# Designing a minibinder against the LexA repressor

The target is the LexA repressor of Gammaproteobacteria, possibly a single domain of it: MKALTARQQQVYDLVRDHISQTGMPPTRAEIASQLGFRSPNAAEEHLKALARKGVIEIVSGASRGIRFAT

The starting binder is: NNLINEALSDLRDEVYDEFIDMVNQAISLKEIKKVFKALKKKNKGNKKVLKALKATEKVFKKLAKDPSLSLDTIKGILYKKMHYFLVKYVQ

Predicted structure:
Amino acid sequence: MKALTARQQQVYDLVRDHISQTGMPPTRAEIASQLGFRSPNAAEEHLKALARKGVIEIVSGASRGIRFAT
Amino acid sequence: NNLINEALSDLRDEVYDEFIDMVNQAISLKEIKKVFKALKKKNKGNKKVLKALKATEKVFKKLAKDPSLSLDTIKGILYKKMHYFLVKYVQ
């Protein structure tokens, strides 16, 4: 598994913790709010970066469509 | 060569993360212009990263002239273009 940048690790941990606490992945807006991003677009791009590294899978068309790759 | 490819991938990721974060915080087109200036200065020692930044900045200058585009729309386009140019030039 490829190493994550500090920001990528922060987003990864947020998604993991949100699922652990709520049973569901966070939305882009929830990620943005948690990390102080001004818009969900920045959260989306960090999620895409994680997906390119193969650590998550993004399910298009679903606001909570994030799954960890195992 | 796997080690070289991993180092280039790490470089692209670090530059991209910083680009996203700095552009995200901008509240105006003027602030986005400052982001490009700062990142070009920071990366002056890497010709390939500079090429990606300059190509993305060229797109930004065209988008900034279009009054129908919102700040958020411009940002979204810039994220996509920056990733594309990093992949294209930083290899």

The structures and outcomes below are all computed predictions, untested by experiment.

## Helix 1 and the loop beyond it

How would you characterise the impact of editing binder Asp13 to Thr on the bound state? It is predicted to be greatly destabilised. Asp13, in helix 1, forms a salt bridge with target Lys53. Neutral threonine cannot supply that charge, which may explain why the variant has no reliable bound structure. The starting design remains the parent sequence, the best so far, on which each round builds.

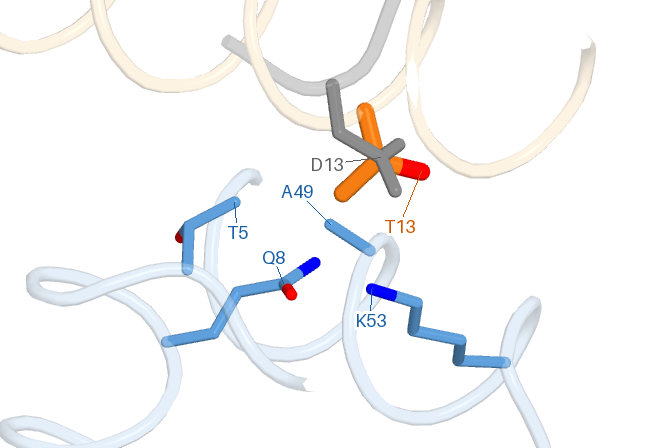
Binder Asp13 to Thr near target Thr5, Gln8 and Lys53, with the old side chain gray, the new one orange and target residues blue. Each close-up shows one of several predicted models, with close polar atoms joined by dashes; only those that persist from model to model count as bonds in the text.

If the binder's Ala26 to Phe variant were built, would it beat the parent sequence at binding? Probably not; it is predicted to fall short. Ala26 sits in a loop with no lasting hold on the target, and the bulkier variant cannot be placed with confidence. Contacts do not explain this loss.

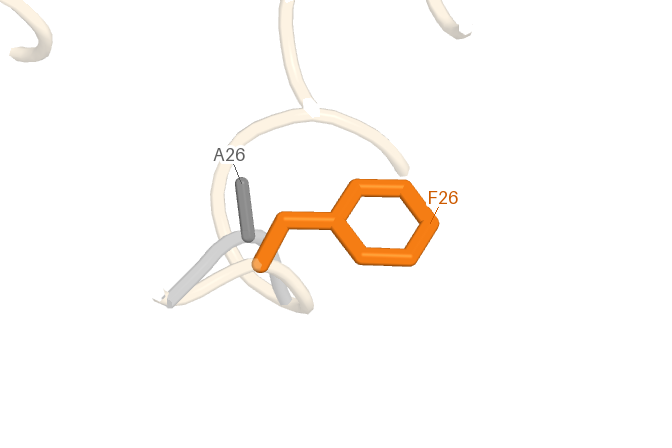
Binder Ala26 to Phe, with no target residue near enough to draw.

Is binding up, down or flat after the binder edits Asp13 to Thr and Asp17 to Phe? Far down, by prediction. Besides Asp13's salt bridge, this round gives up Asp17, which hydrogen-bonds to target Thr5 and rests against Thr5, Arg7 and His46. An aromatic ring may suit that polar patch poorly, but the binding mode is uncertain, and Thr13 alone is already very costly.

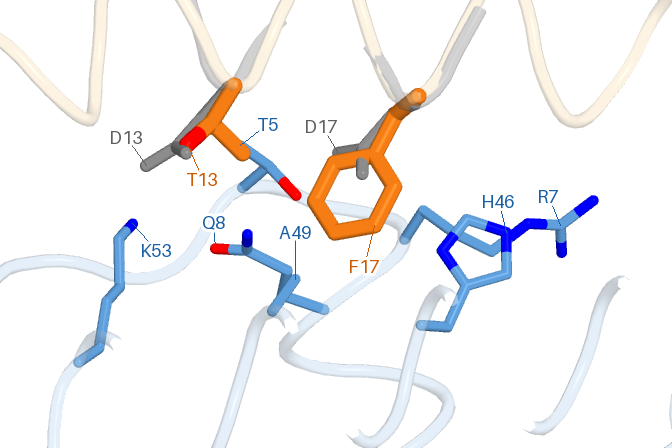
Binder Asp13 to Thr and Asp17 to Phe, overlaid on the parent's pose near target Thr5, Arg7, His46 and Lys53.

## Helices 4 and 1

Is it fair to say that the binder's His83 to Glu variant outperforms the parent sequence? No; it is predicted to bind far worse. His83, in helix 4, lies against target Arg52 and hydrogen-bonds to it. Glutamate looks like a natural partner for arginine, yet no convincing complex emerges. The ring's shape may matter more here than an opposite charge.

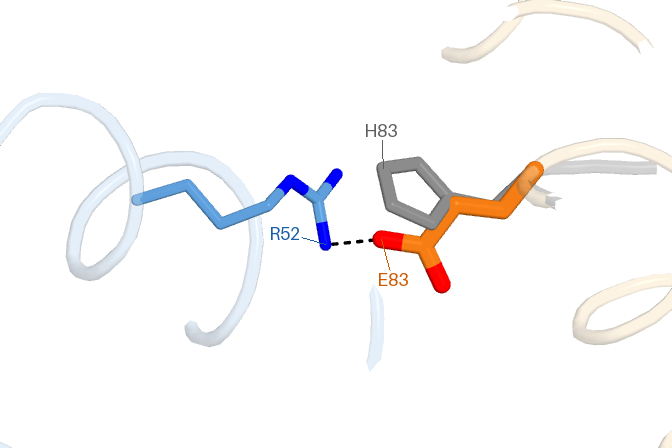
Binder His83 to Glu beside target Arg52.

What do the binder edits Asp21 to Ser and Asn24 to Arg do to the bound state? They strongly destabilise the modelled complex. In helix 1, Asp21 forms a salt bridge with target Arg7 and a hydrogen bond with His46. Binder Asn24 nestles against target Phe37, Arg38 and Ala42, hydrogen-bonding to the backbone of Arg38 and Ser39. Removing an acid and adding a base near these arginines may explain the unsettled pose, though this round cannot separate the two edits.

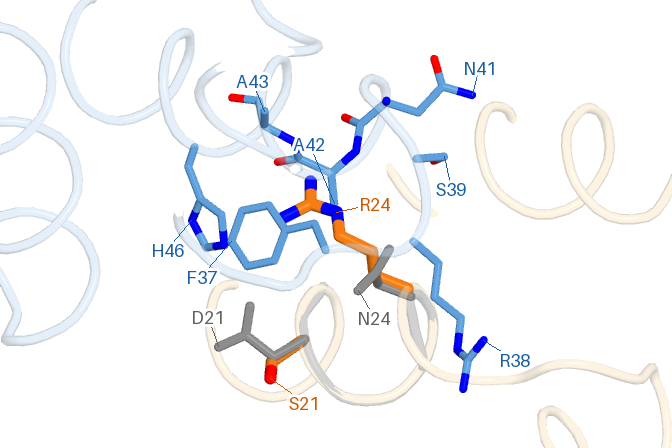
Binder Asp21 to Ser and Asn24 to Arg, overlaid on the parent's pose near target Phe37, Arg38, Ser39 and His46.

Would a binder carrying Ile27 to Gly and Gly76 to Asn beat the parent sequence? Most likely, yes; predicted binding improves. Gly76 has no steady partner, whereas Asn76 reaches from helix 4 to touch target Asn41 and hydrogen-bond with it, a pairing well suited to amides. In the binder's loop, Gly27 gives up most of isoleucine's contact with target Arg38. Binder Gln25 also loses a hydrogen bond to Arg38, and binder Tyr79 leaves Asn41. Both edits are carried forward, with the credit undivided.

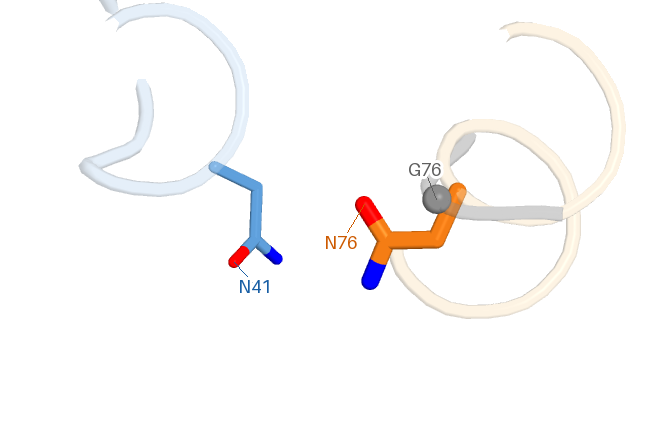
Binder Gly76 to Asn beside target Asn41.

Up, down or flat: where does binding go after editing binder Glu14 to Val? Up, in the prediction. Glu14, in helix 1, leans on target Thr5, while valine only grazes it. Elsewhere, binder Tyr79 regains contact with target Asn41. The local contacts offer no clear reason for the gain. Val14 joins the parent sequence.

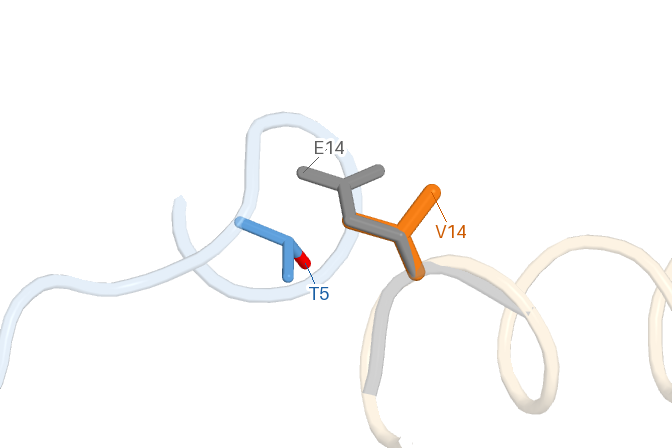
Binder Glu14 to Val beside target Thr5.

## Along the face of helix 1

Does the binder's Tyr16 to Trp variant outperform the parent sequence? No; its computed binding is much poorer. Tyr16 hydrogen-bonds to target Glu45, and the variant finds no dependable position. Tryptophan is larger and lacks the hydroxyl, so it probably cannot reproduce that geometry.

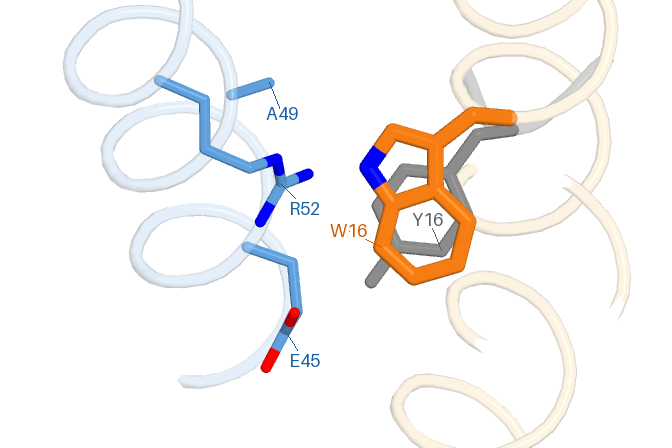
Binder Tyr16 to Trp near target Glu45, Ala49 and Arg52.

How does editing binder Asp13 to Glu affect the bound state? It is predicted to be destabilised. Glu13 still touches target Lys53 and gains a hydrogen bond to target Gln8, but the salt bridge disappears. The loss is milder than with threonine, suggesting that both charge and side-chain length matter.

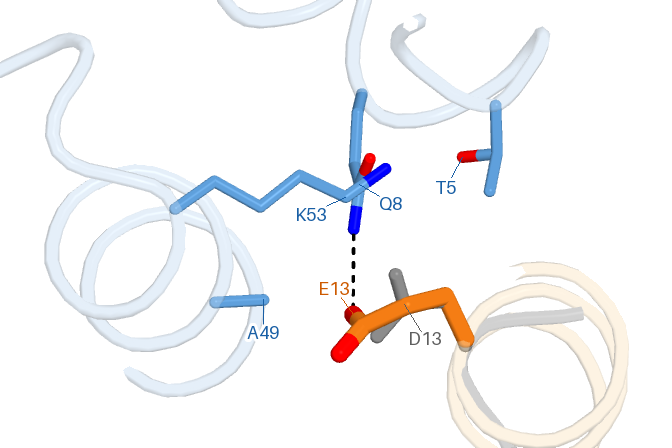
Binder Asp13 to Glu near target Gln8 and Lys53.

Assuming the binder's Asn24 to His variant were built, would it beat the parent sequence? Probably not; it is expected to fall far short. Asparagine's bonds to the backbone of target Arg38 and Ser39 give way to an ill-defined complex. The histidine ring may be too bulky for this spot.

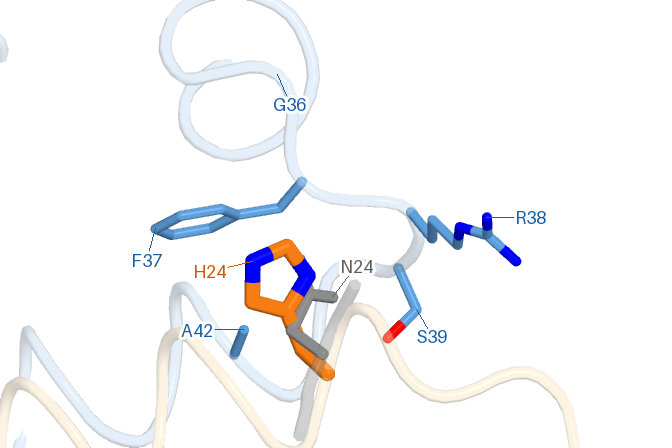
Binder Asn24 to His near target Phe37, Arg38, Ser39 and Ala42.

Is binding up, down or flat after editing binder Asn24 to Asp? Predicted binding is sharply up. Aspartate has nearly the same shape and keeps the contacts with target Phe37, Arg38, Ser39 and Ala42. Its negative charge plausibly suits the loop's backbone NH groups and nearby Arg38. Elsewhere, binder Lys80 no longer sits close to the like-charged target Lys48, and binder Tyr79 again leaves target Asn41. Asp24 is carried forward.

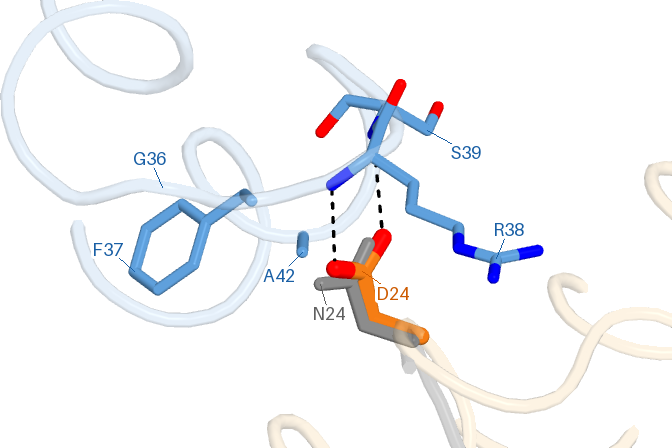
Binder Asn24 to Asp near target Phe37, Arg38, Ser39 and Ala42.

Is it true that the binder's Asp21 to Ser variant outperforms the parent sequence? No; it is predicted to underperform by a wide margin. Short, neutral serine scarcely reaches target Arg7, losing both that salt bridge and the hydrogen bond to target His46. Made alone, the edit indicates that Asp21 matters in its own right.

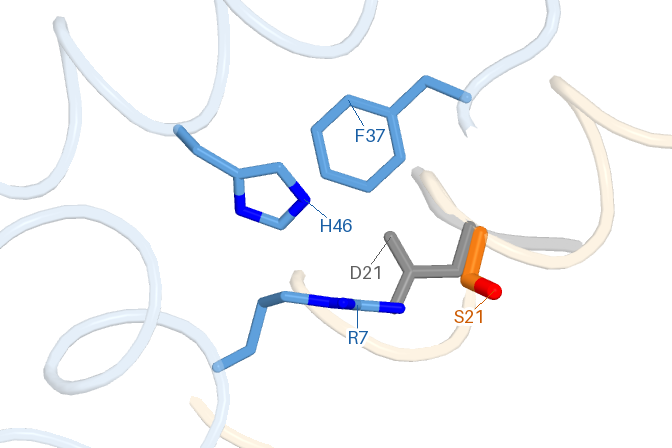
Binder Asp21 to Ser near target Arg7, Phe37 and His46.

## Around the target's Arg38 loop

How would you describe the bound state after editing binder Gly27 to Ile? Its predicted stability is essentially unaltered. Isoleucine restores packing against target Arg38, while binder Gln25 loses its backbone hydrogen bond to that residue. This reversal suggests that Asn76 supplies the gain in the earlier paired edit. The parent sequence keeps Gly27.

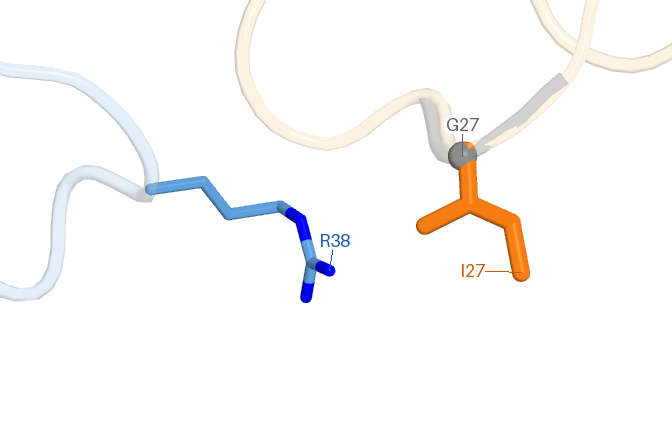
Binder Gly27 to Ile beside target Arg38.

Would a binder with Gln25 to Tyr and Tyr79 to His beat the parent sequence? Probably not; modelled binding falls short. At the end of helix 1, Tyr25 keeps the backbone hydrogen bond to target Arg38 but loses glutamine's bond to the backbone of target Gly36. His79 rests on target Glu45 as tyrosine does, and binder Asp24 gains a hydrogen bond to target Ser39. The missing Gly36 bond is a plausible cause, but neither edit is tested alone.

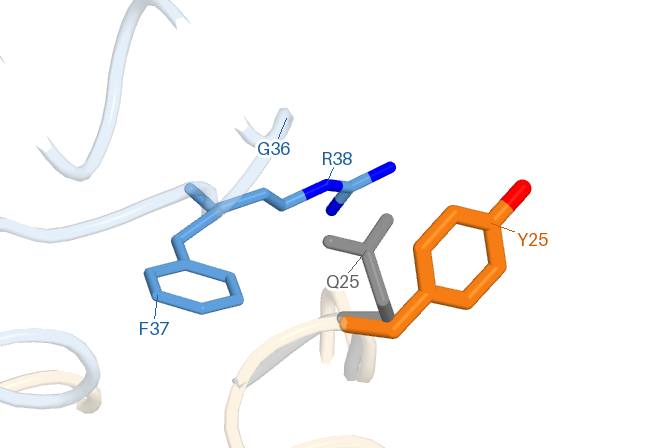
Binder Gln25 to Tyr near target Gly36, Phe37 and Arg38.

Does binding go up, go down or stay flat after editing binder Asp24 to Pro? Steeply down, by prediction, with no trustworthy bound arrangement. Proline's side chain cannot replace aspartate's hydrogen bonds to the backbone of target Arg38 and Ser39, and its ring may distort helix 1.

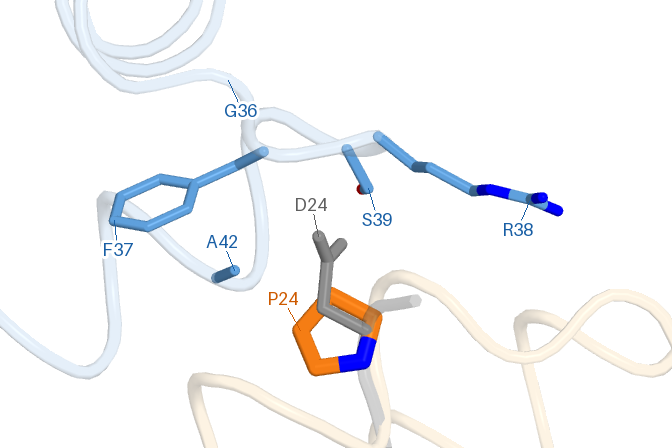
Binder Asp24 to Pro, overlaid on the parent's pose near target Phe37, Arg38, Ser39 and Ala42.

## Opposite the target's Lys53

Can the binder's Asp13 to Pro variant be said to outperform the parent sequence? No; it is expected to bind far less well. The acid that pairs with target Lys53 is gone, and the binder's placement becomes uncertain. Lacking a backbone NH, proline may also disrupt the helix.

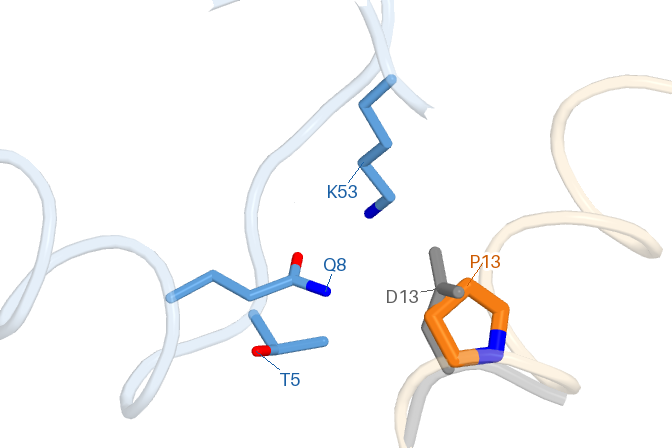
Binder Asp13 to Pro near target Thr5, Gln8 and Lys53.

## The whole interface

The best design carries Glu14 to Val, Asn24 to Asp, Ile27 to Gly and Gly76 to Asn. Its interface is confidently modelled, and it is predicted to bind far better than the starting design.

Its sequence is: NNLINEALSDLRDVVYDEFIDMVDQAGSLKEIKKVFKALKKKNKGNKKVLKALKATEKVFKKLAKDPSLSLDTIKNILYKKMHYFLVKYVQ

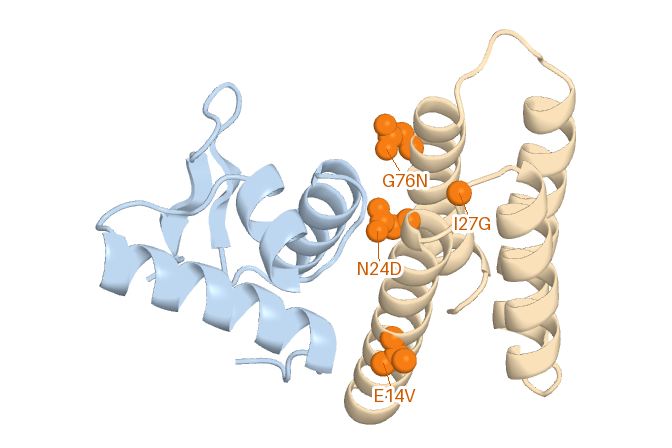
The final complex, with the target pale blue, the binder pale orange and side chains that differ from the start as orange spheres.

The predictions favor an acidic face on binder helix 1: Asp13 for target Lys53, Asp17 for target Thr5, Arg7 and His46, Asp21 for target Arg7 and His46, and Asp24 for the target's Arg38 loop. Binder Tyr16 and Gln25 add hydrogen bonds to target Glu45 and Gly36 respectively, while the binder's hydrophobic Ile20 lies against target Ala42, Glu45 and His46.

On binder helix 4, they favor an amide at position 76 for target Asn41 and histidine at 83 for target Arg52, with Tyr79 resting on target Glu45. Binder position 14 does better with valine than glutamate, and 27 accepts glycine or isoleucine. The predictions argue against neutralising Asp13 or Asp21, lengthening Asp13, replacing His83 with glutamate, adding bulk at 16, 24 or 26, and placing proline at 13 or 24.